# Editing a minibinder against a GreA/GreB domain protein

The target is the transcription elongation factor GreA/GreB C-terminal domain-containing protein from Bacillota.

Target sequence: MRSRIASRLRVLEELLNTQMEEYFSSPGSEGLAYSVRPHLRRYVEVAGQLLERMGGPDGDPVDDVVFMDVPVTLVDETDGTEEVYTVVLPEEGDPAKGHISCLSPLGLALLLKRVNDRVVIDAPGGRFTYRIAAVGSLAASE

Starting binder: MTPLQQQRMENIADFLLKLAALNPDKTFEEVEKLYNFFYGKQANTAVDFKAIEVAEEKWKAAQ

Backbone model:
């Protein structure tokens, strides 16, 4: 778990440094960069600090924190449905597996949240209110 | 589908069609890839897949 998360932070950092301008050049995406880039940079910084301090005297538990590649069970508090999502790199998005891009409104909102946190997003489908019911357990699809 | 799920499906399908109109040089498959890259799954699986199906049908009819 820890080494996978750390590996993904390195990949995400490289993406942020080299590819973000290209990602946001397509029509329909132009306004996203101003909100997405600072959130992902914060994720890289904060997640890195959490992993570095894990097990130390001042470290908080991280077993209920949403990191990339970690399956997350969400309950839609409006319609009661429950599904598993995993935040992934943009190229790895796969709706059939519940893999969602870290660039997406839901993906961004989930990172660094904890079990029992409520997440509210505005997205093309409307406003969604989710509660994080569980974090962890590697996806069986691996 | 519940009325809320139906509204969410229609909103997503409408957004996909608007995204396609902004990208006239792209096939619908390329528009769907763009959509997944930036917006991704936001509703439950059945609603999301139905929205993509509805949008593609309308896109094809308009070609």
């Amino acid at each position: 778990m820890r080494s996978r998360i750390a590996s993904r932070l390195r990949v995400l950092e490289e993406l942020l440094n080299t590819q973000m301008e290209e990602y946001f050049s397509s029509p329909g995406s132009e306004g996203l960069a101003y909100s997405v880039r600072p959130h992902l940079r914060r994720y890289v910084e904060v997640a890195g600090q959490l992993l570095e301090r894990m097990g130390g005297p001042d470290g908080d538990p991280v077993d209920d924190v949403v990191f990339m590649d970690v399956p997350v069970t969400l309950v839609d508090e409006t319609d009661g449905t429950e599904e598993v999502y995993t935040v992934v790199l943009p190229e790895e998005g796969d709706p059939a597996k519940g893999h969602i891009s870290c660039l997406s409104p839901l993906g961004l909102a989930l990172l660094l949240k904890r079990v029992n946190d409520r997440v509210v997003i505005d997205a093309p489908g409307g406003r969604f209110t989710y509660r994080i019911a569980a974090v962890g357990s590697l996806a069986a699809s691996e | 589908m519940t009325p809320l799920q139906q509204q969410r499906m229609e909103n997503i399908a409408d957004f996909l069609l608007k995204l396609a109109a902004l990208n006239p040089d792209k096939t619908f498959e390329e528009v769907e890839k763009l959509y997944n890259f930036f917006y991704g799954k936001q509703a439950n699986t059945a609603v999301d897949f139905k929205a993509i199906e509805v949008a593609e049908e309308k896109w094809k009819a308009a070609q």

Every structure and binding outcome here is a computed prediction, and none comes from an experiment.

## 1. Q5N

What happens when Q5N shortens an amide side chain in the binder's first helix?

Prediction: The predicted affinity is higher, and this candidate becomes the reference. Either amide hydrogen-bonds to target D79. Elsewhere, binder L22 gains contact with target P27, while binder R8 loses a hydrogen bond to the target's R127 backbone. These shifts do not clearly explain the gain.

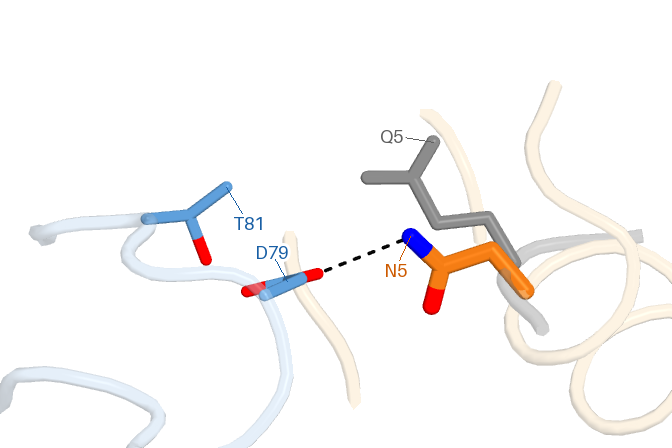
Q5N near target D79 and T81, with the old side chain gray, the new one orange and target residues blue. The close-ups each come from a single predicted structure, whose polar contacts are dashed; the discussion ignores those that don't recur across predictions.

## 2. Y39M

How does Y39M, trading an aromatic ring for a flexible chain in the second helix, affect the binder?

Prediction: Far lower predicted affinity results. Tyrosine hydrogen-bonds to the target's G28 backbone and rests against its L32 and P124. Methionine has neither ring nor hydroxyl, but this candidate cannot be placed reliably on the target, so its contacts are unknown.

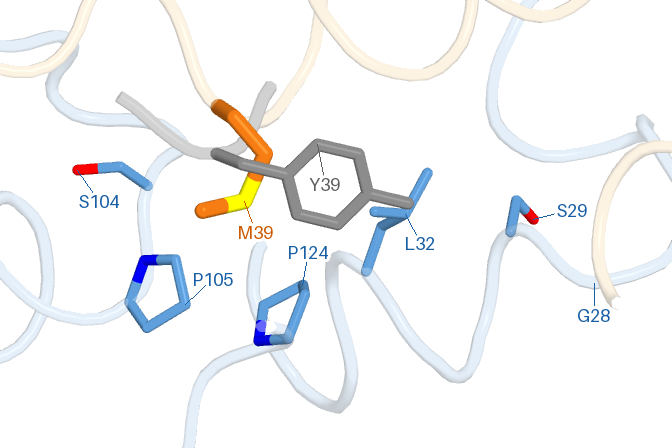
Y39M with target G28, L32 and P124.

## 3. N5H/R8V

What follows from N5H/R8V, which puts histidine and valine in the first helix?

Prediction: The predicted affinity is much lower. Histidine keeps the hydrogen bond to target D79. Valine touches target G125 and F128 but cannot replace arginine's salt bridges to target D76 and D79. Losing the positive charge beside this acidic patch is a likely cause, though neither edit is tested alone.

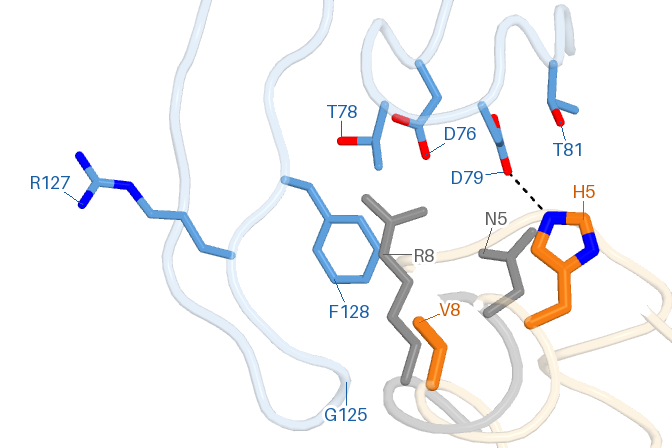
N5H/R8V with target D76, D79, G125 and F128.

## 4. F37W/Y39F

Does it matter which aromatic residues the second helix carries, as in F37W/Y39F?

Prediction: This pair has lower predicted affinity. Tryptophan adds a hydrogen bond to the target's P90 backbone but gives up contact with its L103. Binder F39 still meets target L32 and P124, yet has no hydroxyl to bond with the target's G28 backbone. Either loss could contribute.

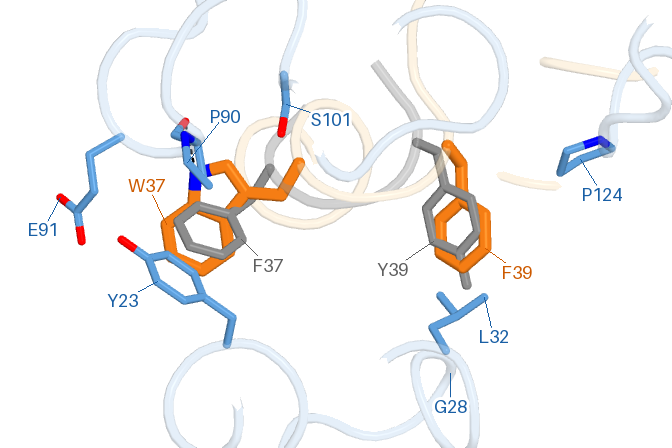
F37W/Y39F with target Y23, G28, L32, P90 and P124.

## 5. A43K

What does a positive charge do in the binder loop after the second helix, with A43K?

Prediction: Affinity is predicted to be lower. Lysine forms salt bridges with target D76, D79 and E83 and a hydrogen bond with target T81. However, alanine's backbone hydrogen bond to target Y85 disappears, as does the bond from binder N5 to target D79. The long side chain may reach its new partners at the expense of the existing fit.

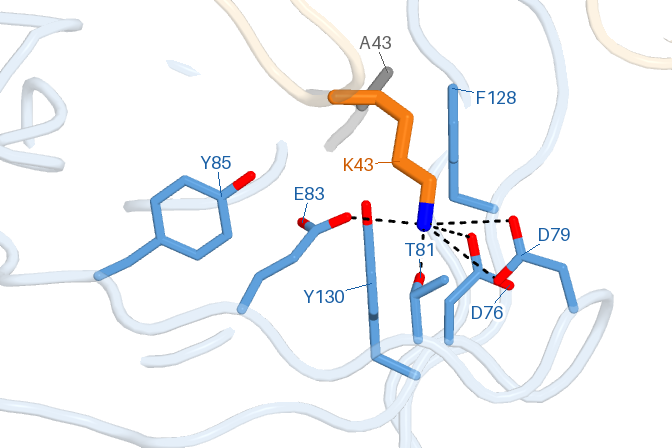
A43K with target D76, D79, T81, E83 and Y85.

## 6. N36Y/A43S

How does the binder respond to N36Y/A43S, a ring in the second helix and a hydroxyl in the loop?

Prediction: Its predicted affinity is higher, and both edits join Q5N in the reference. Tyrosine lies against target P95, as asparagine does. Serine preserves alanine's backbone bond to target Y85 and its contact with target F128. An aromatic face may suit proline better than an amide does, but neither edit can be credited separately.

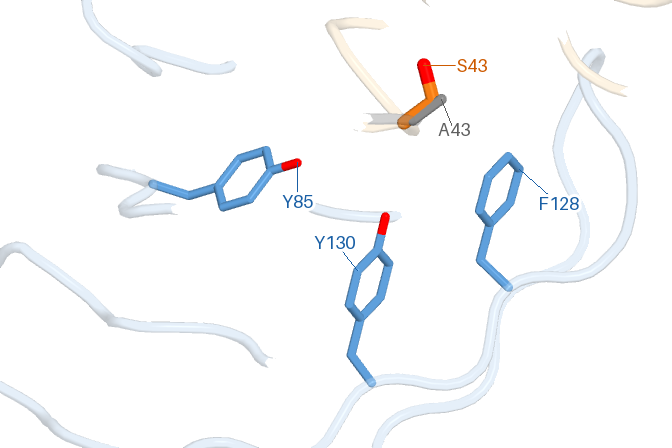
A43S with target Y85, F128 and Y130.

## 7. N44P

What if N44P stiffens that same loop?

Prediction: The candidate comes out lower in predicted affinity. Asparagine only grazes the target, whereas proline sits against target T81. Farther away, binder N23 and L34 lose contact with target P27 and S26, respectively. Proline restricts the backbone, which may shift how the whole binder sits.

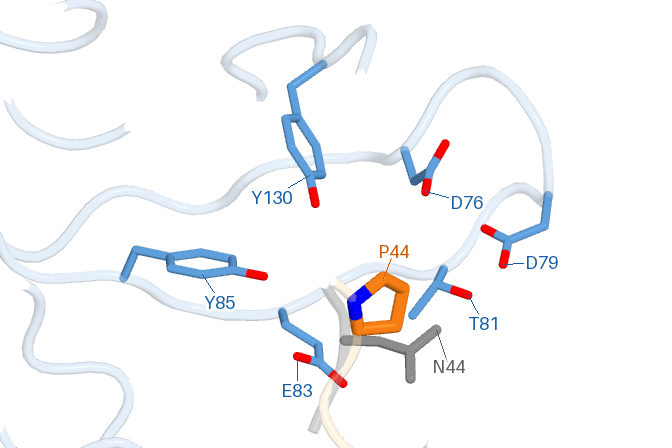
N44P with target D79, T81, E83 and Y85.

## 8. F37L/N44Y

What comes of removing a ring from the second helix and adding one to the loop, with F37L/N44Y?

Prediction: The predicted affinity is far lower. Leucine keeps phenylalanine's partners except target E91. Tyrosine engages more closely than asparagine, hydrogen-bonding to target D79 and T81, while binder N5 and R8 lose their links to D79. Competition for that aspartate could be responsible, as could the missing ring.

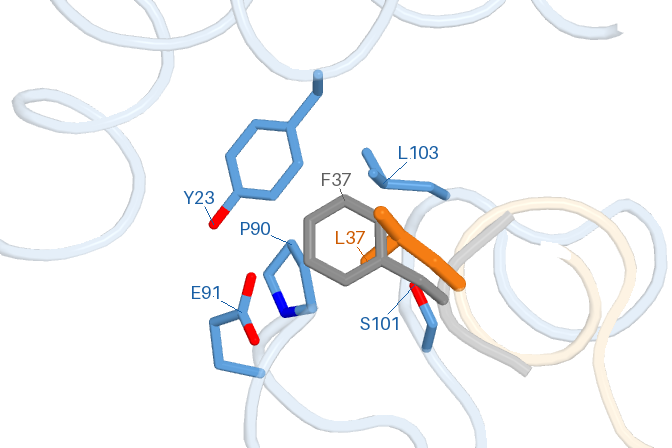
F37L with target Y23, P90, E91 and L103.

## 9. Y39V/K41R

How does Y39V/K41R fare, pairing a smaller helix residue with a different positive group in the loop?

Prediction: Much lower affinity is predicted. Valine retains target P124 but loses tyrosine's contacts with target G28 and L32. Arginine keeps lysine's salt bridge to target E83 and bonds to the target's P95 backbone. Valine's short reach is a plausible cause, though this pair cannot separate the edits.

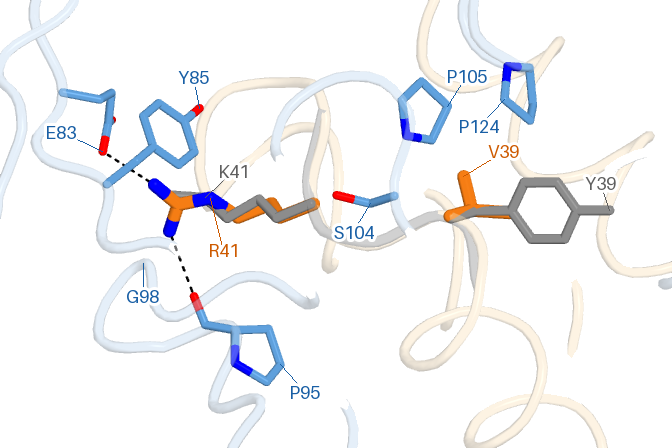
Y39V/K41R with target E83, Y85, P95 and P124.

## 10. I12N

What is the effect of I12N, which makes a nonpolar position in the first helix polar?

Prediction: This edit leaves predicted affinity far lower. Isoleucine nestles against target G125, while asparagine hydrogen-bonds to its backbone. Binder L34 and K41 also lose contact with target S26 and P95, respectively. An amide must shed water to form such a bond, and the return may not cover the lost nonpolar contact.

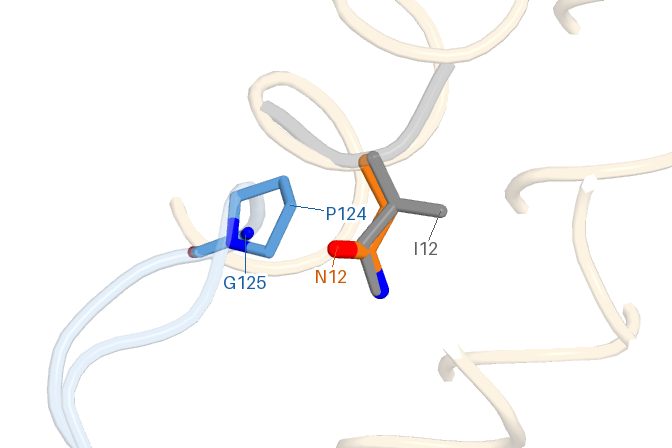
I12N with target P124 and G125.

## 11. K41D

What happens when K41D reverses a charge in the loop?

Prediction: The predicted affinity is much lower. Lysine pairs with target E83 and lies along target Y85 and P95, whereas aspartate hardly meets the target. Binder N5 and R8 also let go of target D79. A short acidic side chain probably both lacks the reach and is repelled by this acidic surface.

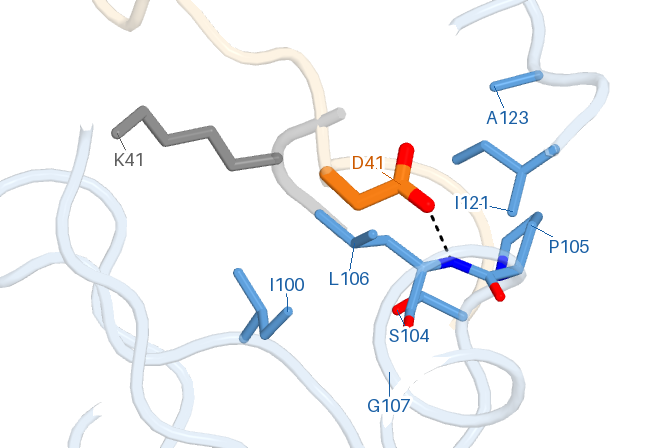
K41D with target I100, L106 and A123.

## 12. Y39V

What does Y39V do alone, with binder K41 left in place?

Prediction: Predicted affinity is again far lower. Valine touches target P124, but tyrosine's contact with target L32 and its bond to the target's G28 backbone are gone. This edit is thus enough for a large loss, and the effect of K41R in candidate 9 remains unknown.

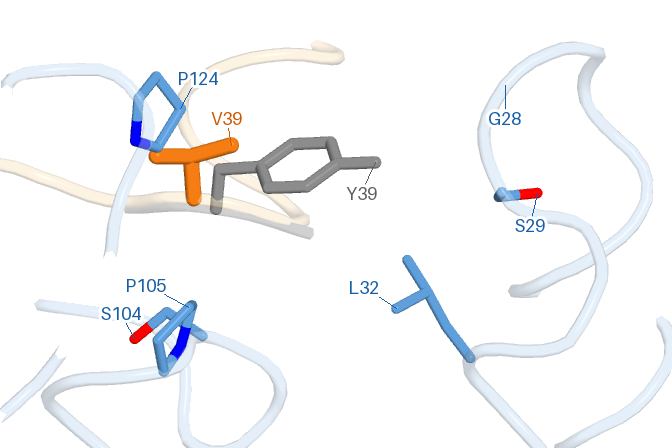
Y39V with target G28, L32 and P124.

## 13. F37Y

How does adding a hydroxyl to a second-helix ring, through F37Y, play out?

Prediction: The predicted affinity is essentially unchanged, so the reference keeps F37. Tyrosine maintains contact with target Y23, P90 and E91, and its backbone still bonds to target S101. Contact with target L103 is lost at no evident cost, suggesting that the same loss does not by itself explain candidate 4.

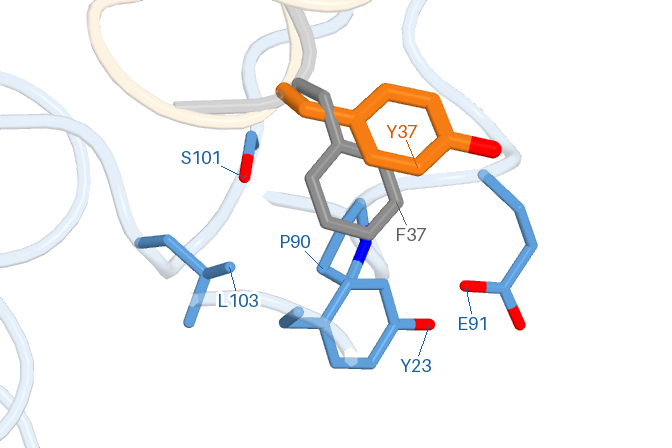
F37Y with target Y23, P90, E91, S101 and L103.

## 14. K41E/S43L

What if K41E/S43L gives the loop an acid and a larger nonpolar side chain?

Prediction: The pair is far lower in predicted affinity. In the reference, lysine forms a salt bridge with target E83 and serine's backbone bonds to target Y85. No dependable bound arrangement emerges for the candidate. Charge repulsion and crowding would fit candidates 11 and 5, but remain conjectures.

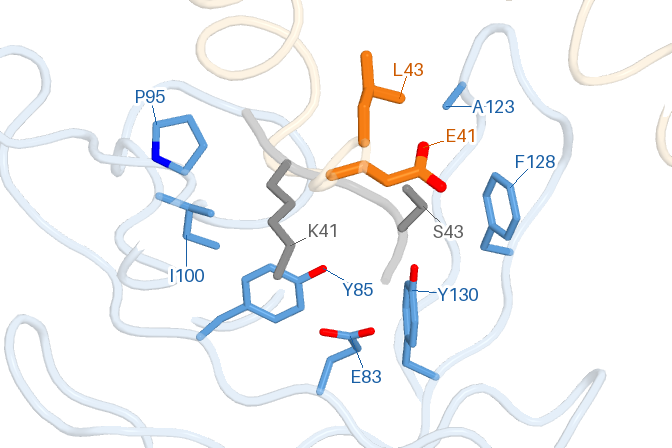
K41E/S43L with target E83, Y85, P95 and F128.

## 15. F38I

What follows when F38I replaces a ring in the second helix with a branched chain?

Prediction: Higher predicted affinity makes this candidate the reference. Phenylalanine touches target Y23, F24, S29, L32 and L103, and isoleucine keeps only F24 and S29. Meanwhile, binder L22 regains the contact with target P27 that is lost in candidate 6. The smaller residue may let the binder settle more comfortably, though the contacts alone do not explain the gain.

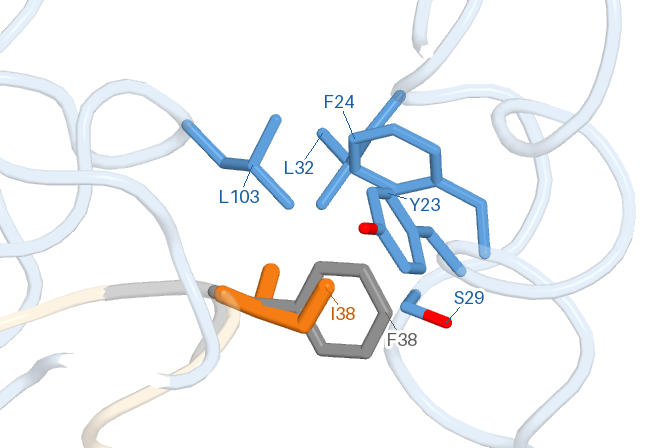
F38I with target Y23, F24, S29, L32 and L103.

## 16. I38P/Q42G

How do proline in the second helix and glycine in the loop, I38P/Q42G, affect the binder?

Prediction: Together they give much lower predicted affinity. Proline keeps target F24 but loses target S29. Glycine gives up glutamine's close fit against target A123, P124 and F128, along with hydrogen bonds to target G125 and Y130. Binder K41 also loses its salt bridge. A strained helix and a looser, emptier loop could each contribute.

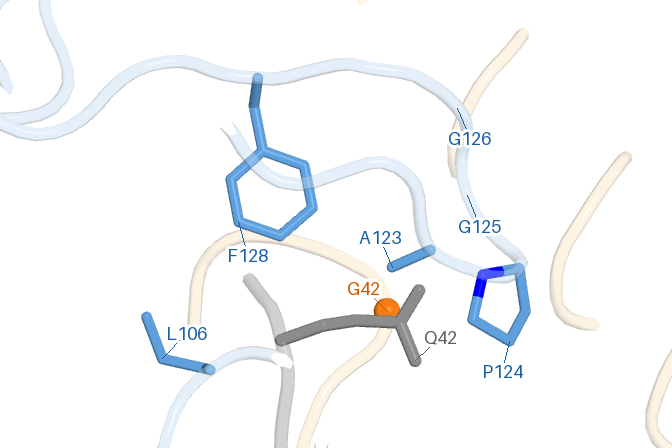
Q42G with target A123, P124, G125 and F128.

## 17. D48Y

What does D48Y bring by swapping an acid for a ring in the third helix?

Prediction: The predicted affinity is lower, and the reference keeps D48. Tyrosine rests against target P95, which aspartate only brushes. Binder Y35 and Y36 gain contacts too, but binder I38 loses target S29, and binder Q42 loses its bond to the target's G125 backbone. The added contacts may disturb more valuable ones.

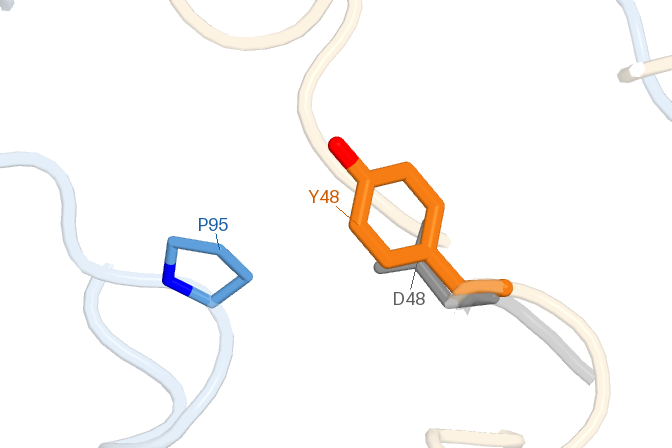
D48Y with target P95.

## What the predictions favor

The best design carries Q5N/N36Y/F38I/A43S. Its predicted affinity is far higher than the starting binder's, and its interface is modelled with confidence.

Final binder: MTPLNQQRMENIADFLLKLAALNPDKTFEEVEKLYYFIYGKQSNTAVDFKAIEVAEEKWKAAQ

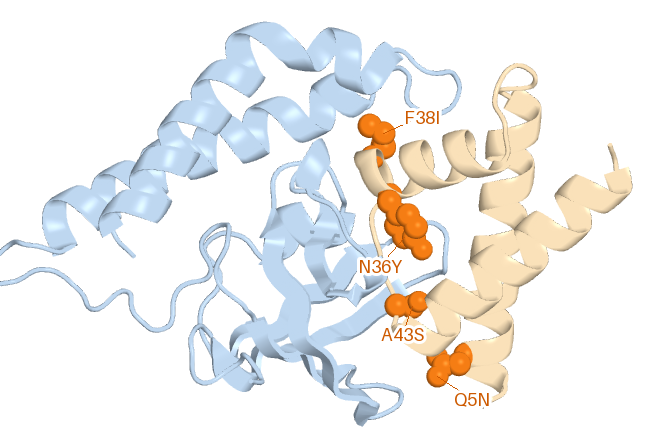
The final complex, with the target pale blue, the binder pale orange and side chains that differ from the start as orange spheres.

Against the target's acidic patch, the predictions favor positive charge in particular places: binder R8 facing target D76 and D79, and binder K41 facing target E83. Binder position 5 does better with asparagine than glutamine. Along the target's A123 to G125 loop, they favor nonpolar I12 in the binder and, on the evidence of a paired edit, the long amide of Q42.

In the binder's second helix, Y39 offers a ring to target L32 and P124 and a hydroxyl to target G28, and every candidate replacing it has lower predicted affinity. Binder position 37 accepts phenylalanine or tyrosine, while 38 prefers isoleucine to phenylalanine. Binder Y36 against target P95 and a small S43 beside target Y85 are favored as a pair.

The predictions argue against an acid at binder position 41, asparagine at 12, lysine at 43, proline at 44 and tyrosine at 48. Several of these make new contacts yet lower predicted affinity, so an edit is best judged by what it displaces as well as by what it adds.